Q: The target is the uncharacterized protein At5g48480 from Arabidopsis thaliana.

Target sequence: AQEDVTAVATNGAGPVETHLVFTEFKQMLLVEAQKVGDAVTFYKSAFGAIESGHSLYPKRKLDQELPHVLSSELNLAGSSFVVCDVSSLPGFSTAKSEGSGVTFLLGTKDAEAAVAKAVDAGAVKVEVTEAEVELGFKGKVTDPFGVTWIFAEKKTVITDENKEV

Starting minibinder: SEEMKRIVKEYIERLREVRKRTLNLLKRVIKNNPDLKDELEEVYGEFWYKSYIEYNIALIQFKQGKGYEKLYERVKELIRKWEEFYEEYAKLL

This is the structural model for those sequences.
């Protein structure tokens, strides 16, 4: 019952309100054709992501050189995202081809170690600016699929008596 | 060592060979049991995907300095999993 989306018309007899309910919120990362498996490999290796599910293309041949994977859902630090083969979505573009827009943030105690581990898995280190450091962003990489990841080391805002929040 | 490098190369070759034998086996099972085609292609697709991921993670770990011995152990385990898969479906011939 809570999954239904209903429109409300105001009449004189009964309840007139409807409630739109969203059941989940996830990012979908679009990667180049046939690169989902490589992306899963990278995210598991670099960030310790855990795959919670995947879909293969419905028409597969036994002698395919690479696994023909449509999508994979990954869990990372309490959140999930989906990696999807862009060829299955006409009119969509990969992050690599667009270059910007959406960035992921990972909280960690050791941003330098996070950058190093990601680079060892195939990412490229990007220097953080002074403005980014002021926000607590201590590391940044771009991954092989065009996605930017920022590593933040939390600072206690409460210790700054001039900025009560 | 040079000896461990040679062993790893040999085992990577064996991994490729067991996959090839498994594909040939499945083609024969499907030829004899055409109604199983969709099911076997799905089961193989799932198995191949998992094997592909495990192998490539092992390669990343090797590039990160884990060494030939760790890679050897991972490839040997993959061979064992492929041999078990092969034996299971060989029963359908």
């Amino acid at each position: 019952a809570q999954e239904d989306v209903t429109a409300v018309a105001t009449n004189g007899a009964g309840p007139v309100e409807t409630h739109l309910v969203f059941t989940e919120f996830k990012q979908m990362l679009l990667v180049e054709a046939q690169k989902v498996g490589d992306a899963v490999t990278f995210y598991k290796s670099a960030f310790g992501a855990i795959e919670s599910g995947h879909s293969l293309y419905p028409k597969r041949k036994l002698d395919q050189e690479l696994p023909h994977v449509l999508s994979s859902e990954l869990n990372l630090a309490g959140s999930s995202f989906v990696v999807c083969d862009v060829s299955s979505l006409p009119g969509f573009s990969t992050a690599k081809s667009e270059g910007s827009g959406v960035t992921f943030l990972l909280g960690t105690k050791d941003a330098e170690a996070a950058v190093a581990k990601a680079v060892d898995a195939g990412a490229v280190k990007v220097e953080v600016t002074e403005a980014e450091v002021e926000l607590g962003f201590k590391g940044k990489v771009t991954d092989p699929f065009g996605v930017t990841w920022i590593f933040a080391e939390k600072k206690t805002v409460i210790t700054d008596e001039n900025k009560e929040v | 060592s040079e000896e461990m490098k040679r062993i790893v190369k040999e085992y990577i070759e064996r991994l490729r060979e067991v996959r090839k034998r498994t594909l040939n086996l499945l083609k024969r099972v499907i030829k004899n049991n055409p109604d199983l085609k969709d099911e076997l292609e799905e089961v193989y697709g799932e198995f191949w995907y998992k094997s592909y991921i495990e192998y490539n993670i092992a390669l990343i770990q090797f590039k990160q300095g884990k060494g030939y011995e760790k890679l050897y152990e991972r490839v040997k385990e993959l061979i064992r999993k492929w041999e078990e898969f092969y034996e299971e479906y060989a029963k359908l011939l």

A: All structures and outcomes here are computed predictions, untested by experiment.

Q: The first candidate makes E46T, Y49R and I60S in binder helix 2. What happens?

A: E46 hydrogen-bonds to target H54, Y49 hydrogen-bonds to target E51 amid H54, P67 and V69, and I60 touches target S45 and A121. The predicted loss is large, with no reliable placement of the binder. Removing the well-surrounded tyrosine may matter most, but its effect is not isolated. The starting design remains the template.

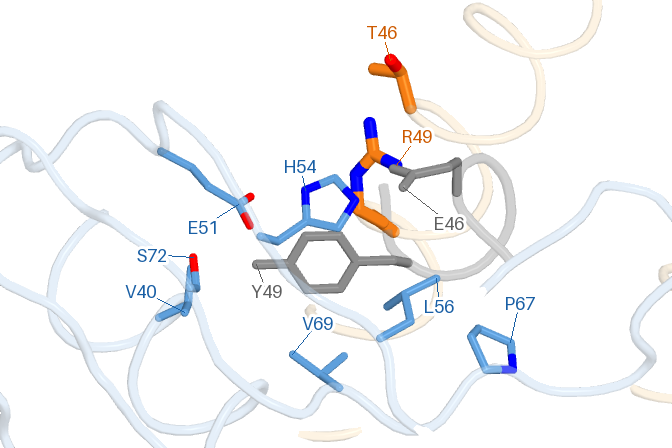
Y49R and E46T near target E51, H54 and P67, with old side chains gray, new ones orange and target residues blue. Dashes in these pictures mark polar contacts in a single prediction; the text goes by what most predictions agree on, which may be fewer bonds.

Q: What about E42K, G45A and I53V?

A: In helix 2, E42 grazes target R60, G45 grazes target L56, and I53 meets target G37, V40 and K44. This candidate is predicted to bind more tightly and becomes the template. K42 and A45 rest against target R60, while V53 keeps target V40. Alanine may also steady the helix better than glycine, though the credit cannot be divided.

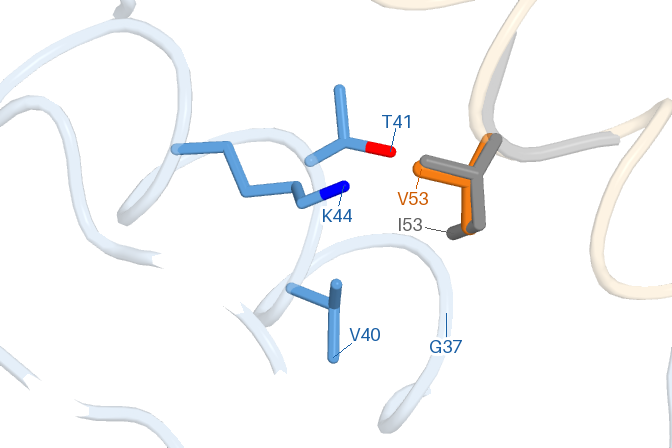
I53V beside target G37, V40, T41 and K44.

Q: And K5R, L23K and W48R?

A: In helix 1, K5 has no lasting contact and L23 touches target L62; W48, in helix 2, lies against target P67. Computed binding goes down. The new residues keep those partners and R48 hydrogen-bonds to the target E65 backbone, but binder R19 loses its bond to the target Q64 backbone, and Y49 and Y52 lose some packing. Those losses may outweigh the new bond.

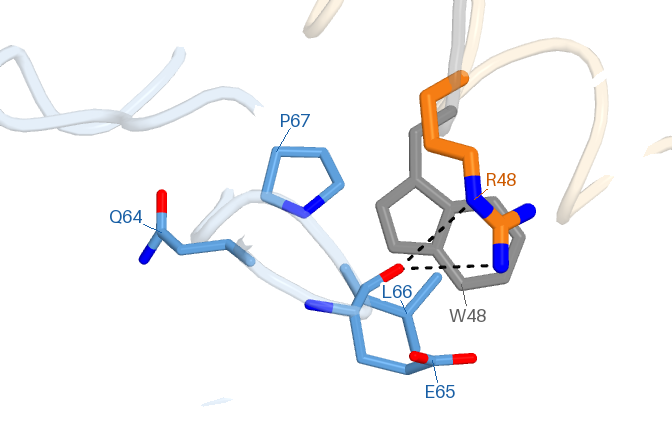
W48R beside target E65, L66 and P67.

Q: What does I30Y do alone?

A: I30, in helix 1, only brushes target L62. The predicted effect is negative. Tyrosine reaches that leucine, but binder E41 loses it, K42 leaves target R60, and R19 loses its hydrogen bond. The larger ring may shift the target loop away from other partners.

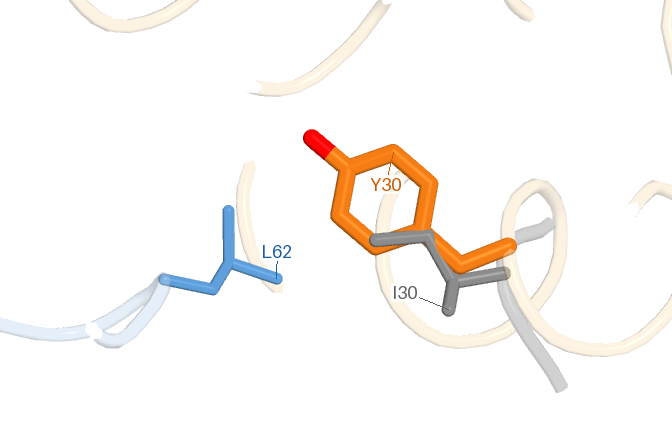
I30Y beside target L62.

Q: How does I57F fare?

A: I57, in helix 2, sits against T41 and K44 on a target helix. The candidate is predicted to bind worse. Phenylalanine meets target K44 and S45, and binder Q64 loses target D120. The ring probably fits this helical surface less well than compact, branched isoleucine.

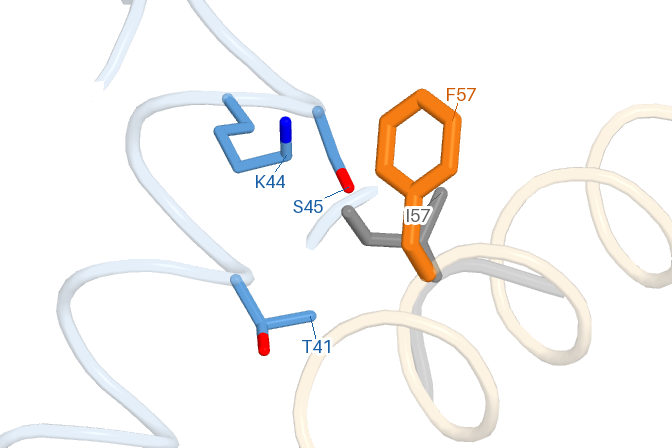
I57F near target T41, K44 and S45.

Q: What comes of L23V, E41W and Y49L?

A: L23 and helix 2's E41 both touch target L62, while Y49 spans target E51, H54, P67 and V69. Computed binding falls sharply, leaving no dependable complex to inspect. Leucine lacks tyrosine's ring and hydroxyl, a plausible cause, although the other substitutions could contribute.

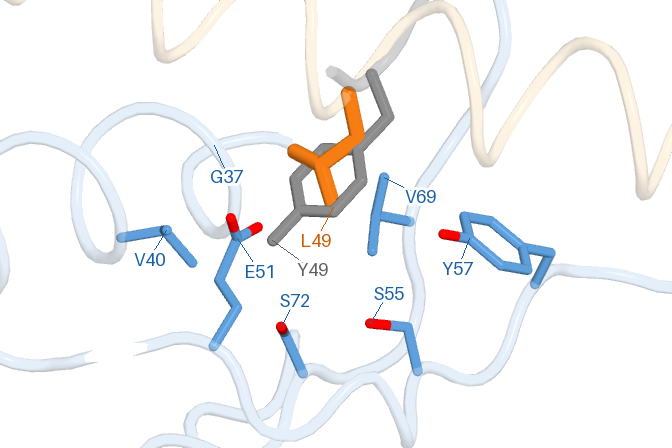
Y49L near target E51, V69 and S72.

Q: What about V43A and K81Q?

A: Neither V43 in helix 2 nor K81 in helix 3 holds a steady target contact. There is a slight predicted gain, and both substitutions enter the template. The new residues also lack steady contacts, so the interface offers no explanation.

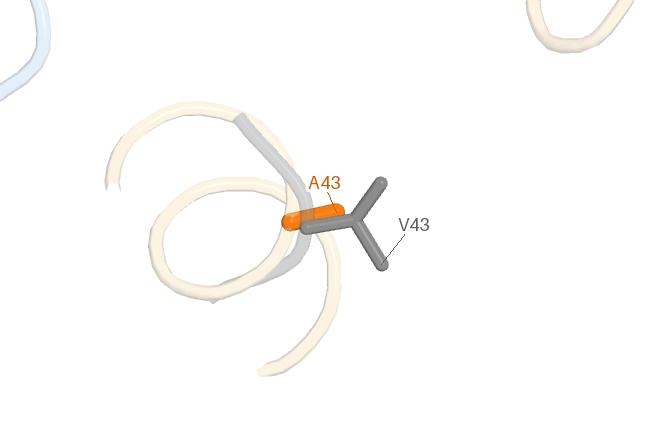
V43A, with no target residue near enough to draw.

Q: How do I30Y, D35E and W48R do together?

A: I30 skims target L62, and D35 in helix 2 has no regular partner. W48 now touches target E65 and P67 and hydrogen-bonds to the E65 backbone. The candidate is predicted to bind more weakly. Y30 reaches target L62, E35 stays unengaged, and R48 keeps the bond but stops packing against target E65. Binder R19, Y49 and Y52 lose the same contacts as with the earlier W48R, suggesting that arginine unsettles its surroundings.

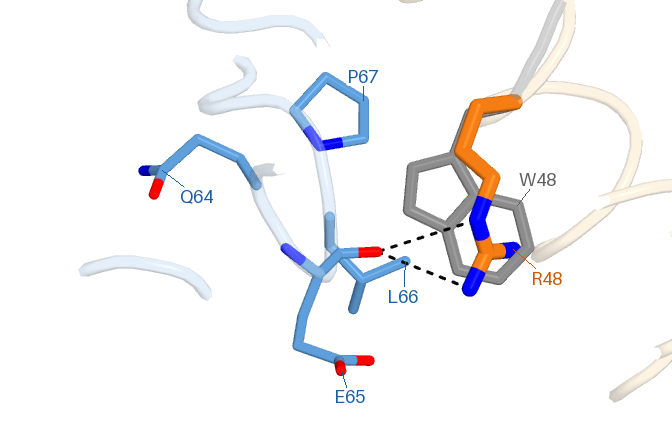
W48R alongside target Q64 through P67.

Q: And I30Y with F47L and G67N?

A: I30 lightly touches target L62; F47 in helix 2 and G67 in a loop have no lasting contacts. Computed binding goes up slightly, making this the template. Y30 settles against target L62 and W48 gains target L66, though binder R19, L26 and K42 lose contacts. Since I30Y alone is a predicted loss on an earlier template, the accompanying substitutions or the changed background may compensate.

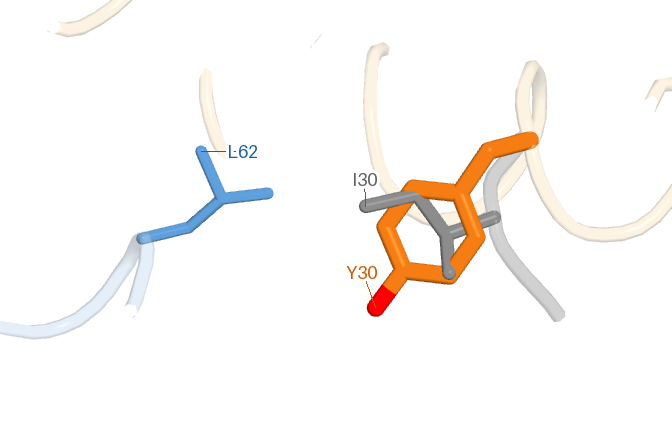
I30Y next to target L62.

Q: What follows from E41Q and A45V?

A: E41 leans on target L62, and A45 just reaches target L56 and R60. The predicted effect is strongly negative. Q41 adds a hydrogen bond to the target R60 backbone and V45 presses against target L56, but binder L23 and Y44 let go of target L62. Either substitution might displace the loop, trading valuable hydrophobic packing for less useful contacts.

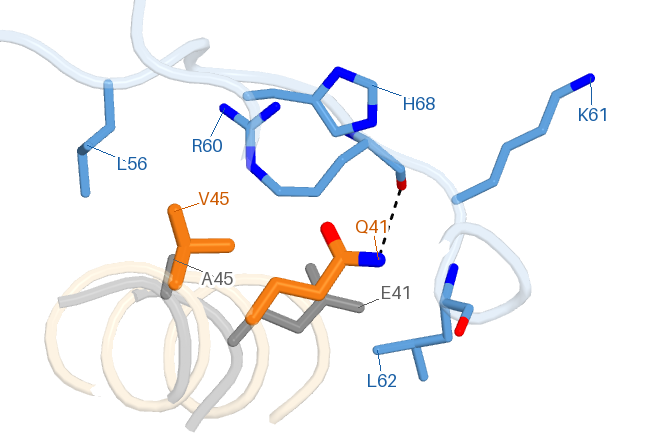
E41Q and A45V near target L56, R60 and L62.

Q: How about K42E, W48R and Q64K?

A: K42 grazes target L56 and R60, W48 covers target E65, L66 and P67, and binder Q64, in helix 2, hydrogen-bonds to target D120. The result is a predicted loss. K64 forms a salt bridge with target D120 and E42 remains marginal, but R48 keeps only target L66. Binder L23, E41 and Y44 all lose target L62, which probably costs more than the bridge supplies.

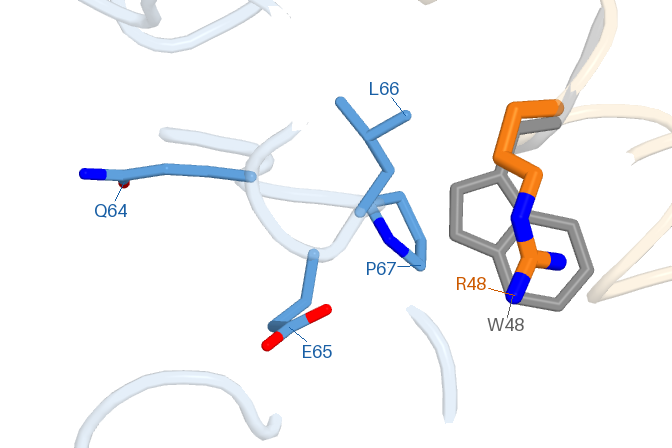
W48R near target E65, L66 and P67.

Q: What does I57P do?

A: I57 still rests on target T41 and K44. This candidate is predicted to bind far worse, and no trustworthy bound arrangement emerges. Proline lacks the backbone hydrogen needed for helical bonding, so it likely distorts helix 2, which carries most of the interface.

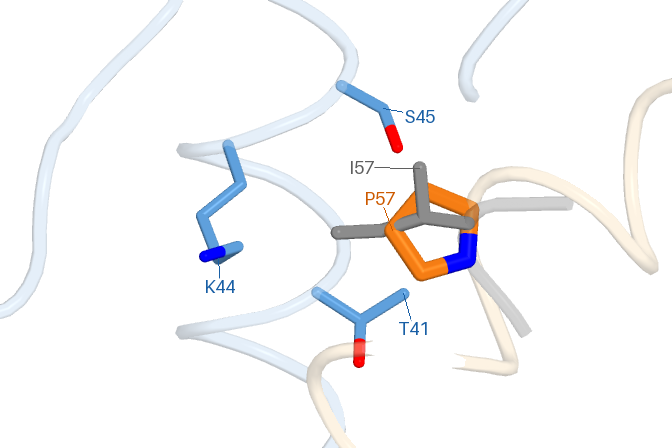
I57P beside target T41, K44 and S45.

Q: And W48H?

A: W48 lies across target E65, L66 and P67. The predicted effect is positive, and histidine joins the template. H48 keeps target P67 and hydrogen-bonds to the target E65 backbone. Binder R16 gains a salt bridge to that glutamate, while R19 packs against it and recovers its bond to the target Q64 backbone. The smaller polar ring may give the loop room to approach helix 1.

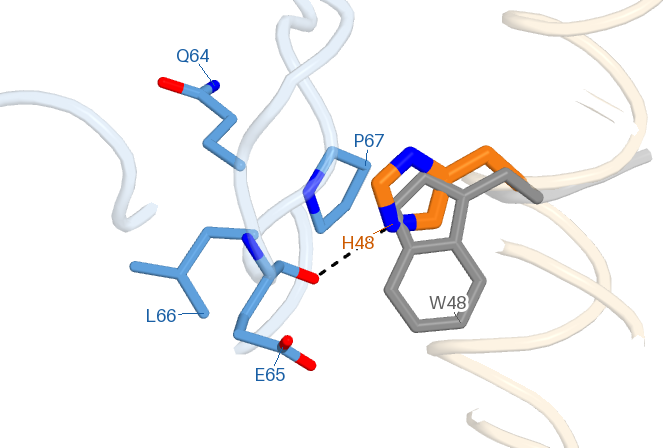
W48H beside target Q64, E65 and P67.

Q: What happens with L23K by itself?

A: L23 touches target L62 and D63. Computed binding goes down. Lysine keeps target L62 and forms a salt bridge with D63, but binder R16 loses its bridge to target E65, and R19 loses its packing there and its backbone bond. The new charge pair may draw the loop out of a better arrangement.

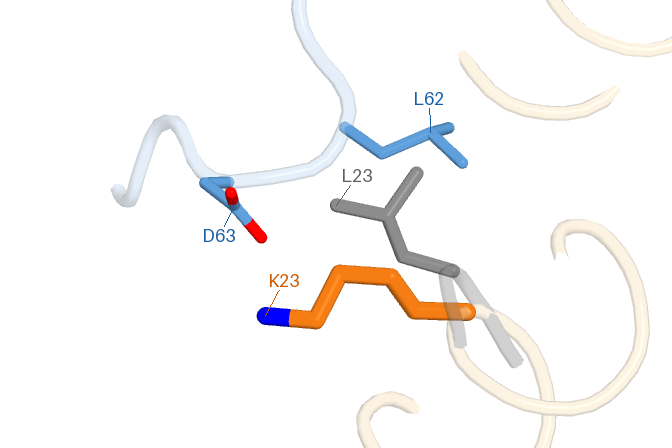
L23K near target L62 and D63.

Q: How does binder D38Q compare?

A: This helix 2 aspartate forms a salt bridge with target R60. Predicted binding is essentially unchanged, so the template keeps aspartate. Glutamine merely brushes target K59, and binder Y49 gains target G37 while losing a hydrogen bond to target S72. The bridge seems to contribute little overall.

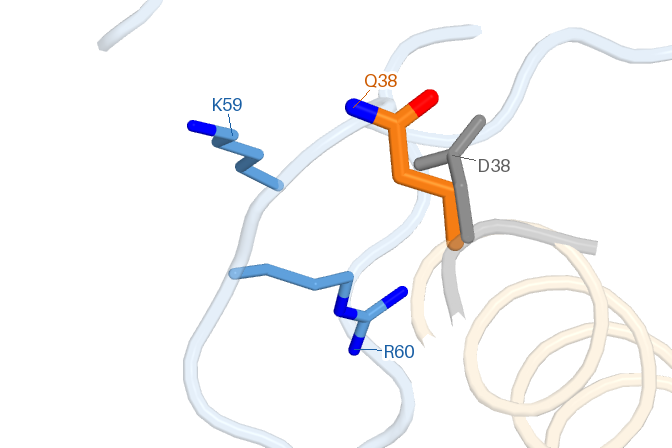
D38Q near target K59 and R60.

Q: What about R19W, D35E and H48R?

A: R19 bonds to the target Q64 backbone and pairs with target E65, D35 has no steady partner, and H48 holds target E65 and P67. The candidate is predicted to bind more weakly. W19 hardly reaches target E65, E35 stays unengaged, and R48 keeps the backbone bond but loses target P67. Binder R16 also loses its salt bridge. A looser hold on the loop is the likely cause, with no single substitution isolated.

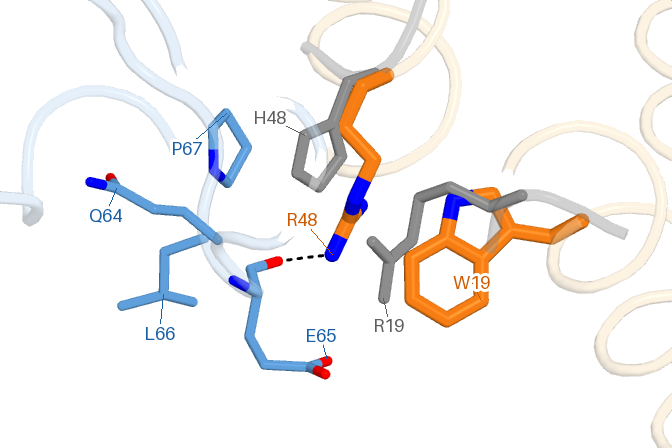
H48R and R19W beside target Q64, E65 and P67.

Q: And K20E, K42E and I57S?

A: K20, in helix 1, forms a salt bridge with target E65, K42 touches target R60, and I57 meets target T41 and K44. This is a predicted loss. E42 keeps its partner, but E20 puts negative charge beside target E65, and S57 only skims target T41 and S45. Repulsion and lost packing could both contribute.

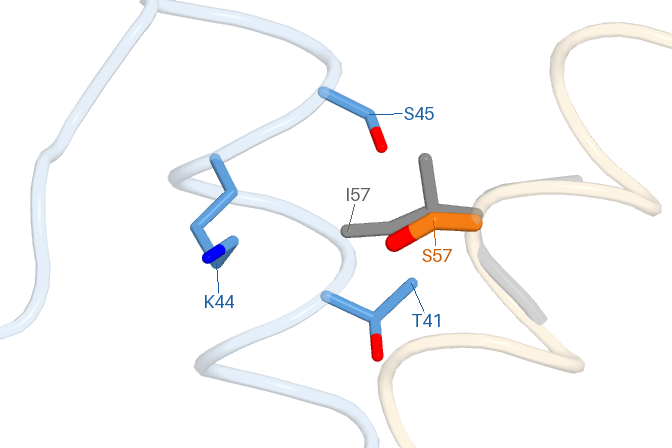
I57S near target T41, K44 and S45.

Q: Which design comes out best overall?

A: The template that follows W48H, which also carries I30Y, E42K, V43A, G45A, F47L, I53V, G67N and K81Q. It is predicted to bind far more tightly than the start, with a confidently modelled interface.

Final sequence: SEEMKRIVKEYIERLREVRKRTLNLLKRVYKNNPDLKDELEKAYAELHYKSYVEYNIALIQFKQGKNYEKLYERVKELIRQWEEFYEEYAKLL

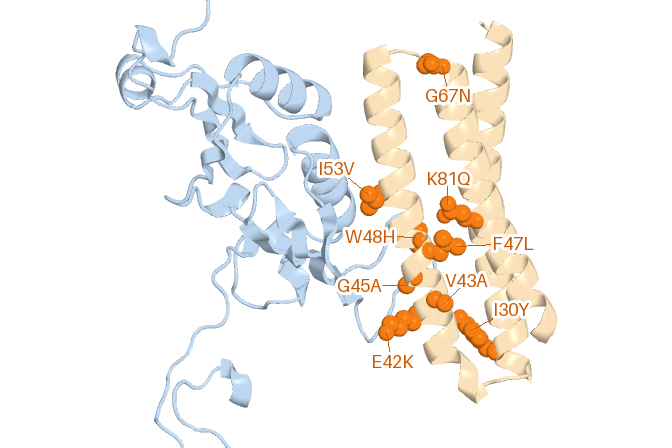
The final complex, with the target pale blue, the binder pale orange and side chains that differ from the start as orange spheres.

Q: What does this target want from a binder?

A: The predictions favor a firm hold on the target loop from R60 to P67. Binder L23, E41 and Y44 enclose target L62, while positively charged R16, R19 and K20 pair with target E65, and K27 with target D63. At binder position 48, histidine is favored over tryptophan; every candidate with arginine there is a predicted loss, though always alongside other substitutions.

Along helix 2, the favored design keeps E46 and Y49 hydrogen-bonded to the target's strand residues, and Y52 to target D38. It has small alanine at 45 and branched hydrophobic residues at 53, 57 and 60 against the target's helices.

The predictions argue against proline or a bulky ring at 57 and lysine at 23. Less directly, they discourage replacing Y49 or placing negative charge near target E65. A new hydrogen bond or salt bridge tends not to improve computed binding when the surrounding loop contacts are lost with it.